A tyrosine on a helix stands at the heart of this site, among neighbours that include a second tyrosine, an aspartate, an arginine and a tryptophan. The target is a toxin from the FCB group, possibly just one domain of it, and the binder is a 119-residue nanobody.

Target sequence: MASNEYIIDSIKKVARETLPPKSSLLLFGSRARHEEHANSDWDILIILDKPQLTSEDYDYAYPFRVLGWDMNEEINPQVYSKKEWEDYSYTPFHQNVEQDKMVLI

Starting nanobody: QLQLVESGGGLVQAGGSLRLSCTASGRADAMGWFRQGPGKEREFVALITVNRGIKYYADSVKGRFTISRDNAKNTLYLQMNSLKSEDTAVYYCAAEEINQNPRSDFEYWGKGTRVTVSS

The two are predicted to dock like this:
């Protein structure tokens, strides 16, 4: 298994190479809380600097899924627009992510 | 439910070429190839996004394999050049429809087509 540091660095590299300018990338879940087991998922949130997603914006998840397949890690990306993420600020999911997050870019 | 049928597998000499096809019964948002060699776990080979046509490859096949799609026929192709014995595997076509939370493996899988590369 690759180290957590190597996997995080690989995720950051993919983000720099593939995401549009002013995008945010967050790690959340057990890996961000340091409560993970060796087989725990890598939960990431991609926030695009735009008011609304198009269907093609979900393609931004695939470089991270491909990275996970190459590394034998389960990487689970979710894609939001900045406005959509802000609009969901009252949800338990949003609050949990914002509480636990580790900002990667 | 999307159905996927692979074809084009066979026996080929090392250094040779082979083209795999996968016909889909309907539209998907991403399609790809995975393979499982003898005694190995299933591994990623290549993926194409259907709307933008963005292509991704495993490091082990870059420069040798080319993924492509014929949108009119809903058919996915994998052109395999410079084949090596390590490419011996059952090759699976896979597909999914993109949704807001794509947290699982691909939803739809073919039964696979066998490729054997002899030295």
């Amino acid at each position: 298994m690759a180290s957590n540091e190597y996997i995080i660095d690989s995720i950051k590299k993919v983000a720099r190479e593939t995401l549009p300018p002013k995008s945010s990338l967050l790690l959340f879940g057990s890996r961000a809380r340091h409560e993970e087991h060796a087989n725990s998922d890598w939960d990431i949130l991609i926030i695009l600097d735009k008011p609304q997603l198009t269907s093609e914006d979900y393609d931004y998840a695939y470089p991270f899924r491909v990275l996970g397949w190459d590394m034998n890690e389960e990487i689970n990306p979710q894609v939001y627009s900045k406005k959509e993420w802000e609009d969901y600020s009252y949800t338990p999911f949003h609050q949990n992510v914002e509480q636990d997050k580790m900002v990667l870019i | 439910q999307l159905q996927l049928v692979e074809s084009g597998g066979g026996l080929v000499q090392a250094g040779g070429s082979l083209r795999l096809s996968c016909t889909a019964s309907g539209r998907a948002d991403a399609m790809g190839w995975f393979r499982q060699g003898p005694g190995k776990e299933r591994e990623f080979v290549a993926l194409i996004t259907v709307n933008r046509g963005i292509k991704y490859y495993a490091d082990s096949v870059k420069g040798r394999f080319t993924i492509s799609r014929d949108n009119a026929k809903n058919t996915l192709y994998l052109q395999m050049n410079s084949l090596k014995s390590e490419d011996t595997a059952v090759y699976y076509c896979a597909a999914e429809e993109i949704n807001q939370n794509p947290r699982s493996d691909f939803e739809y899988w073919g039964k696979g087509t066998r490729v054997t590369v002899s030295s």

Every structure and every change in binding here is a prediction, not a measurement. Residues are numbered sequentially along each chain, not by an antibody scheme. Each mutant is built on, and compared with, the parent sequence, meaning the best design so far.

The first mutant is Thr49Leu, replacing a binder threonine that rests against target Asp59. The call on predicted binding: better. Leucine keeps that contact and also reaches target Tyr62, while binder Glu96 stops packing against that ring. The longer, nonpolar side chain probably covers the aromatic surface more fully. Leu49 enters the parent sequence.

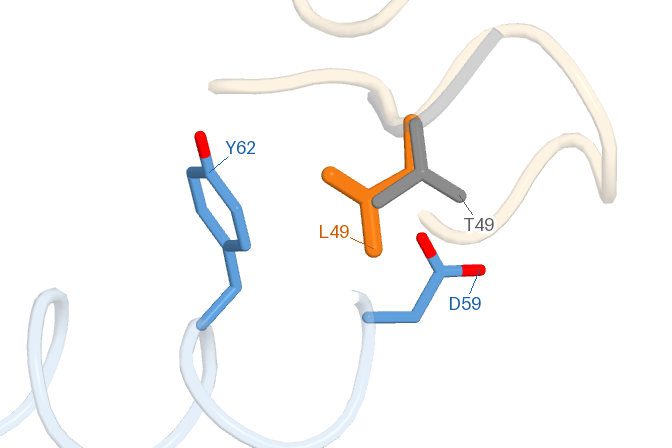
Thr49Leu beside target Asp59 and Tyr62, with the old side chain in gray, the new one in orange and target residues in blue. Here and below, any dashes link polar atoms that lie close in one sampled model; some don't hold up in repeat predictions, and the text doesn't count them.

Leu47Phe, Pro102Val and Ser104Thr come together. In the parent, Leu47 touches target Tyr62, Pro102 meets target Arg65, and Ser104 hydrogen-bonds to target Glu74. Grafting the three onto the parent sequence greatly loosens its predicted grip. Phe47 adds target Trp69, Val102 shifts to target Gln78, and Thr104 has no lasting partner. Leaving Arg65 and Glu74 may be the cost, but the blame cannot be divided among the replacements.

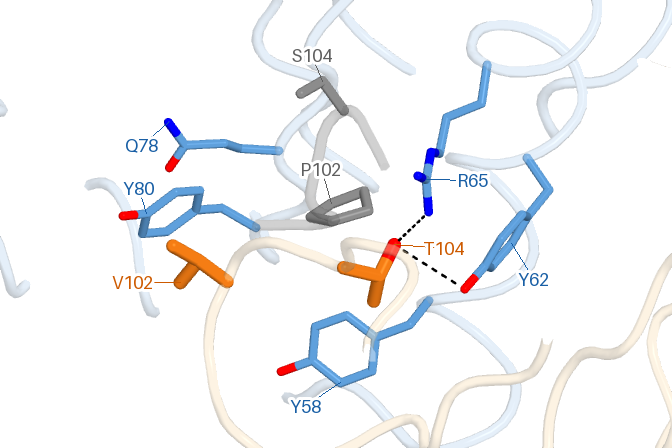
Pro102Val and Ser104Thr, with the old binder overlaid on the new pose, near target Tyr58, Tyr62, Arg65, Gln78 and Tyr80.

Asn101Glu puts a charge where the binder's third variable loop, CDR3, touches target Gln78. With it in place, predicted binding is about the same as for the parent sequence. Glutamate makes no persistent contact, and binder Arg52 stops packing against target Asp59. The Gln78 contact seems to be worth little in this parent, which stays unchanged.

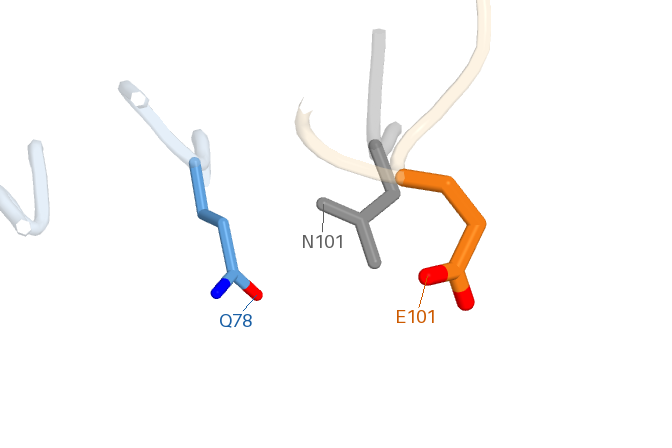
Asn101Glu beside target Gln78.

The next mutant combines Arg52Asp, Gln100Ile and Pro102Trp. Arg52 lies against target Glu56 and forms a salt bridge with target Asp59. Gln100 touches target Tyr58 and hydrogen-bonds to target Glu84, while Pro102 meets target Arg65. Once all three are replaced, the nanobody is expected to bind more loosely. Ile100 keeps only Tyr58, and Trp102 spreads across target Ala61, Tyr62, Arg65 and Pro77. Asp52, however, sits near the target's equally negative Asp59. Turning attraction into repulsion plausibly outweighs the added packing, though no mutant isolates it.

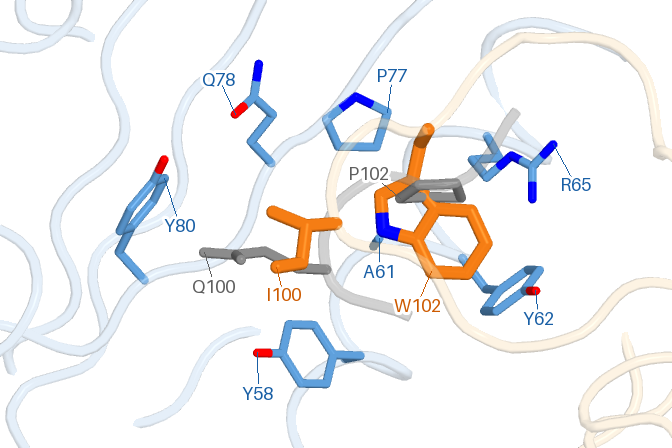
Gln100Ile and Pro102Trp among target Tyr58, Ala61, Tyr62, Arg65 and Pro77.

Tyr56Arg replaces a binder ring that lies on target Pro63 and Val66. Its computed binding falls below that of the parent sequence. Arginine reaches the same pair. Elsewhere, binder Gln100 loses its bond to target Glu84, and binder Ser104 trades packing against target Glu74 for a backbone hydrogen bond to target Arg65. A flexible, charged chain probably suits the nonpolar proline and valine less well than a flat ring.

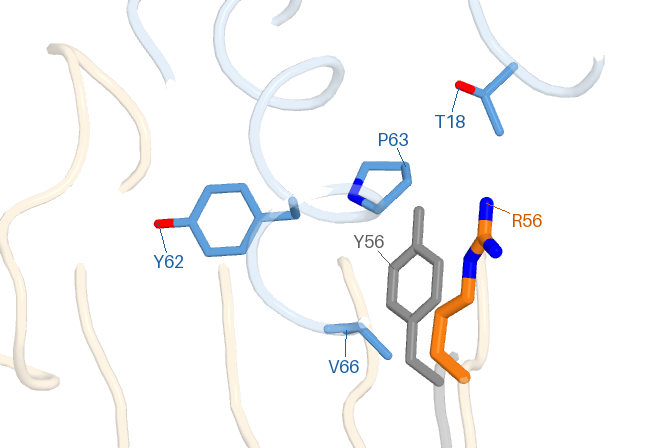
Tyr56Arg with target Tyr62, Pro63 and Val66.

Gln100Leu removes the binder amide that touches target Tyr58 and hydrogen-bonds to target Glu84. This mutant's modelled engagement with the target likely remains steady. Leucine only grazes Tyr58 and cannot make the bond, which suggests that the glutamine's contacts contribute little. The replacement is not kept.

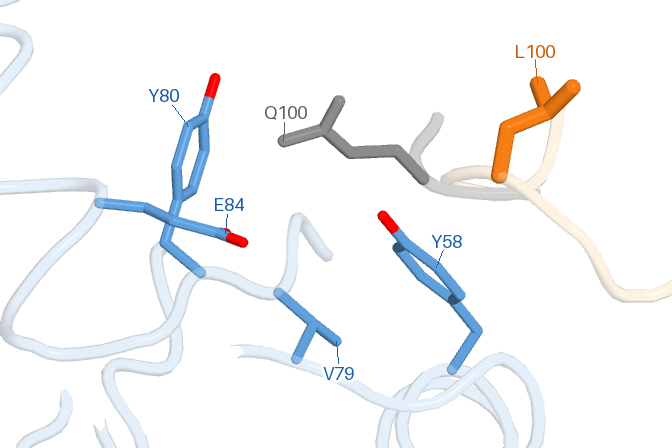
Gln100Leu near target Tyr58, Val79, Tyr80 and Glu84.

Ile98Met changes a CDR3 residue lying against target Tyr58 and Tyr62. The call on predicted binding: no real difference. Methionine keeps Tyr62 and exchanges Tyr58 for target Asp59. Binder Asn101 picks up Tyr58 and a hydrogen bond to the backbone of target Val79, while binder Gln100 lets go of target Tyr58 and Glu84. Gains and losses along the loop appear to cancel, and Ile98 stays.

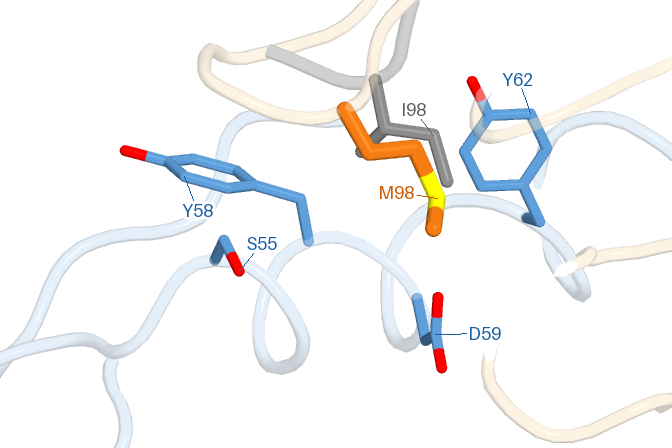
Ile98Met among target Ser55, Tyr58, Asp59 and Tyr62.

Leu47Met, Pro102Tyr and Arg103Tyr are tried as a set. Leu47 touches target Tyr62, while Pro102 leans on target Arg65 and the backbone of Arg103 hydrogen-bonds to it. Grafting the set onto the parent sequence leaves its predicted grip essentially unchanged. Met47 adds target Trp69. Tyr102 covers target Ala61, Tyr62, Arg65 and Pro77 and bonds to the backbone of target Tyr58, and Tyr103 retains the backbone bond to Arg65. The contacts do not explain why this broader footprint brings no gain. None of the three is kept.

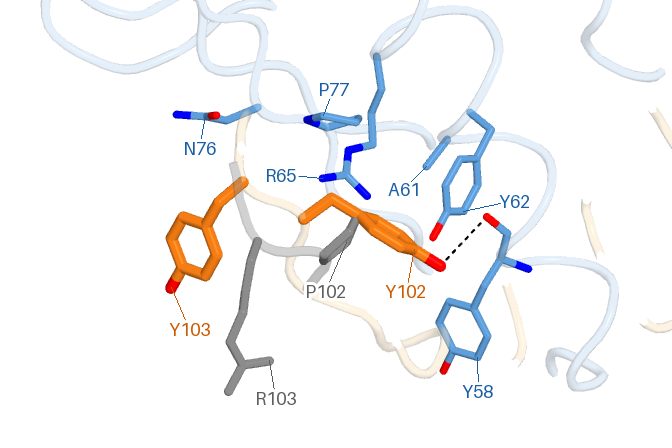
Pro102Tyr and Arg103Tyr near target Tyr58, Ala61, Tyr62, Arg65 and Pro77.

Ile98Tyr returns to the binder isoleucine that touches target Tyr58 and Tyr62. With it in place, predicted binding is stronger than for the parent sequence. Tyr98 keeps both rings, packs against and hydrogen-bonds to target Asp59, and bonds through its backbone to target Ser55. Binder Asn51 now meets target Glu56, and binder Asn101 gains Tyr58 and the backbone of target Val79 as Gln100 withdraws. Methionine produced a similar loop shift without benefit, so the ring and its hydrogen bonds are the likelier cause. Tyr98 is carried forward.

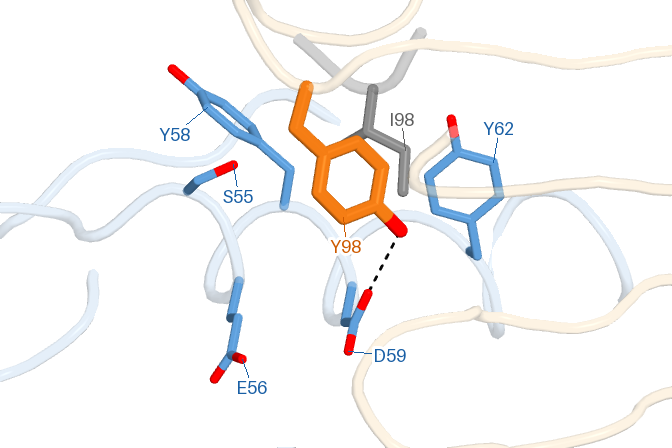
Ile98Tyr among target Ser55, Glu56, Tyr58, Asp59 and Tyr62.

Leu47Ile, Tyr56Asn and Asn101Leu follow. Leu47 touches target Tyr62, and Tyr56 covers target Pro63 and Val66. Asn101 now nestles against target Tyr58, Gln78 and Val79, bonding to the Val79 backbone. Once these replacements are made, the nanobody is predicted to bind far more loosely. Ile47 adds target Trp69, but Asn56 keeps only Val66, Leu101 merely brushes Tyr58, and binder Pro102 slips from target Ala61 and Arg65 to Gln78. Thinning two separate patches at once may account for the size of the drop.

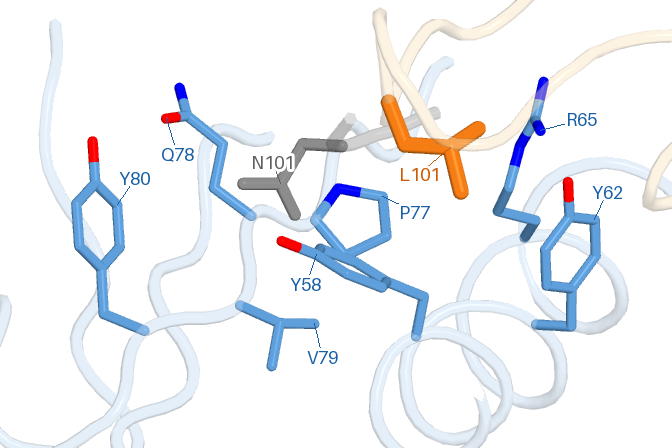
Asn101Leu near target Tyr58, Gln78, Val79 and Tyr80.

Pro102Thr alters only the binder proline, which here rests on target Ala61 and Arg65. The prediction places this mutant below the parent sequence. Threonine hardly reaches target Arg65 and Pro77, and binder Asn51, Tyr98 and Asn101 each lose some packing. Such scattered losses suggest that the rigid proline helps to hold the loop, and with it the binder, in position.

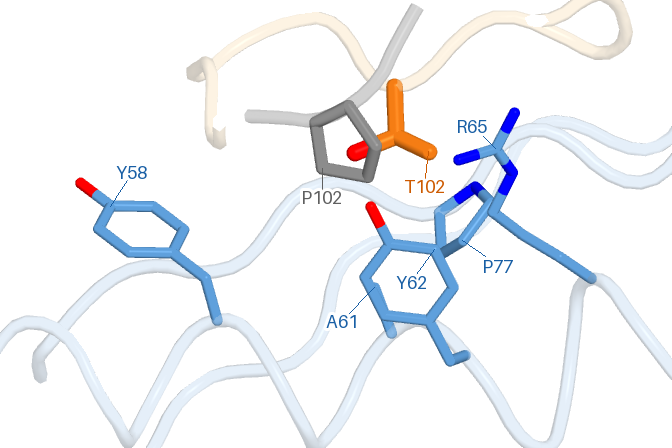
Pro102Thr with target Tyr58, Ala61, Tyr62, Arg65 and Pro77.

Asn101Ile replaces the binder asparagine that touches target Tyr58, Gln78 and Val79 and bonds to the Val79 backbone. The mutant's modelled engagement likely fades. Isoleucine finds no stable contact, and binder Pro102 leaves target Ala61 and Arg65, although binder Gln100 picks up bonds to Tyr58 and Val79. A nonpolar side chain cannot stand in for an amide against the target strand. Glutamate was probably tolerated earlier because Asn101 then had less to lose.

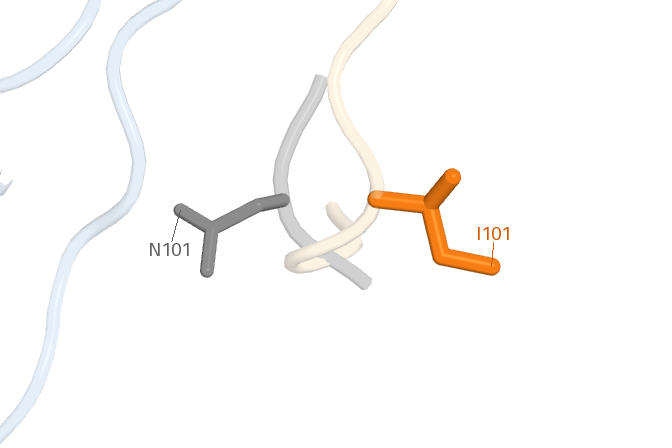
Asn101Ile, with the old binder overlaid on the new pose and no target residue near enough to draw.

Tyr98Phe takes the hydroxyl off the binder ring that lies against target Tyr58, Asp59 and Tyr62 and hydrogen-bonds to Asp59. The call on predicted binding: worse. Phenylalanine still touches all three, along with target Ser55, but both the Asp59 bond and the backbone bond to Ser55 are gone. Since the packing survives, the hydroxyl appears to be a real part of tyrosine's advantage.

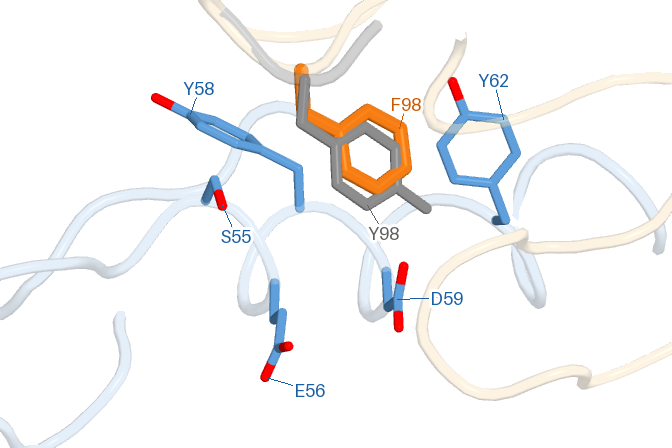
Tyr98Phe among target Ser55, Glu56, Tyr58, Asp59 and Tyr62.

Gln100Gly strips away a binder side chain that by now only skims target Tyr58. Grafting it onto the parent sequence leaves the computed grip about the same. Glycine is just as marginal against Tyr58, which again suggests that this side chain is dispensable. The parent is unchanged.

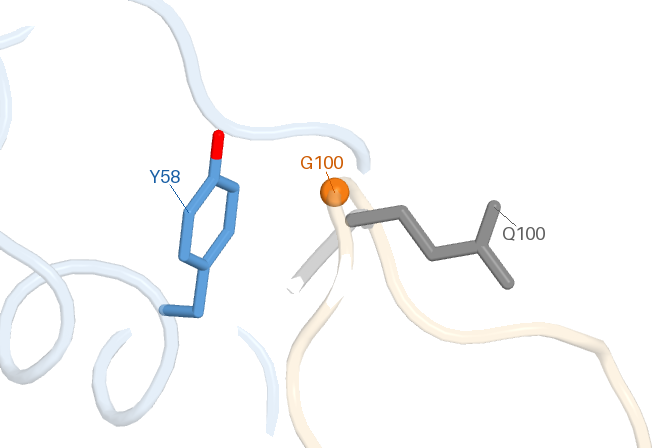
Gln100Gly beside target Tyr58.

Another mutant joins Glu96Leu, Gln100Gly and Arg103Phe. Glu96 hydrogen-bonds to target Tyr62 and forms a salt bridge with target Arg65, Gln100 skims target Tyr58, and the Arg103 backbone bonds to Arg65. With all three in place, predicted binding is stronger than for the parent sequence. Leu96 scarcely meets Tyr62, the Gly100 backbone bonds to Tyr58, and Phe103 lies on target Gln78. Binder Asn101 gives up most of its contacts, including its bond to target Val79. Instead, binder Pro102 pairs backbone to backbone with Val79 and rests on target Tyr80. The loop seems to find a better seat along the target strand. Glycine alone made no difference, so the gain presumably needs one or both of its companions. All three are carried forward.

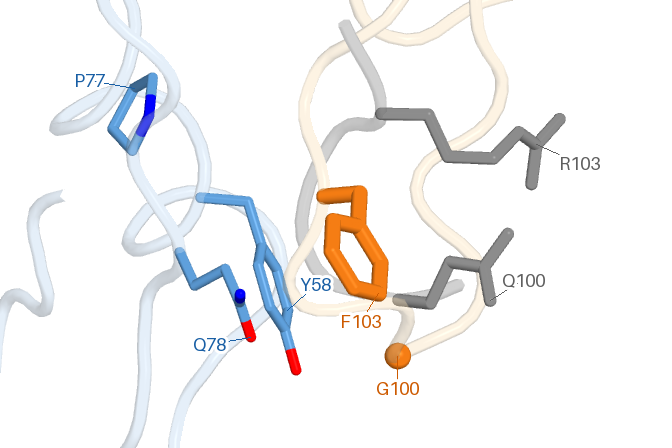
Arg103Phe and Gln100Gly, with the old binder overlaid on the new pose, near target Tyr58, Pro77 and Gln78.

Pro102Thr is tried in this new setting, where the proline touches target Tyr80 and shares a backbone hydrogen bond with target Val79. Once threonine is in, the nanobody is expected to bind more loosely. Thr102 loses both contacts and touches target Tyr58 instead. Proline outperforms threonine against different neighbours each time, which points to a role in shaping the loop.

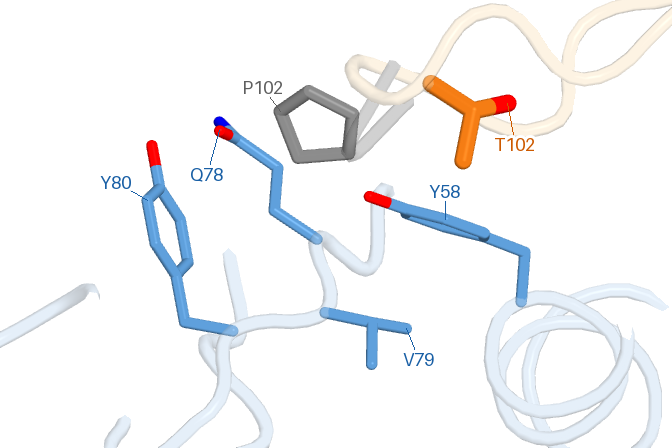
Pro102Thr with target Tyr58, Gln78, Val79 and Tyr80.

The best design overall carries Thr49Leu, Glu96Leu, Ile98Tyr, Gln100Gly and Arg103Phe. Its predicted binding is far better than that of the starting nanobody, and its interface is modelled with confidence.

Final nanobody: QLQLVESGGGLVQAGGSLRLSCTASGRADAMGWFRQGPGKEREFVALILVNRGIKYYADSVKGRFTISRDNAKNTLYLQMNSLKSEDTAVYYCAALEYNGNPFSDFEYWGKGTRVTVSS

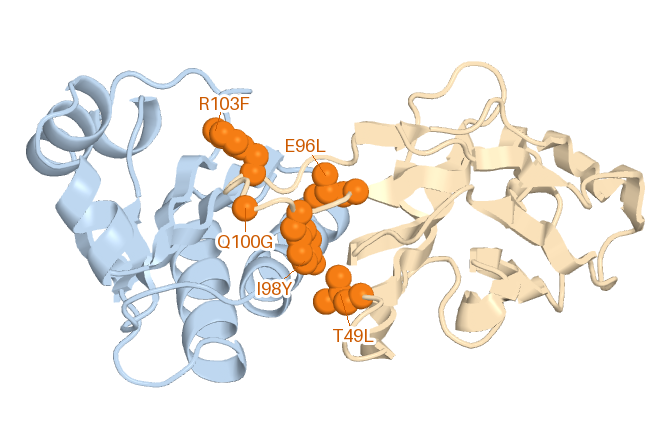
The whole final complex, with the target in pale blue, the binder in pale orange and the side chains that differ from the start as orange spheres.

The predictions favor a binder that surrounds target Tyr62 with nonpolar and aromatic side chains while offering a hydrogen bond to target Asp59. The clearest support is for leucine at binder position 49 and tyrosine at 98, where isoleucine, methionine and phenylalanine all do less well. Binder Tyr56 suits the patch formed by target Pro63 and Val66. In the final model, binder Phe34, Phe44 and Leu47 also cover target Trp69, and binder Ser104 and Asp105 give target Arg65 polar partners, though none of these is tested alone.

Along the target strand from Gln78 to Tyr80, the predictions favor a binder loop with Pro102, supported by Leu96, Gly100 and Phe103 as a set. Position 100 needs no side chain, and extra bulk at 102 brings no gain in the combinations tried. They argue against arginine at binder position 56, threonine at 102, a nonpolar residue at 101 while the asparagine there bonds to the strand, and, less certainly, an acidic residue at 52 facing target Asp59.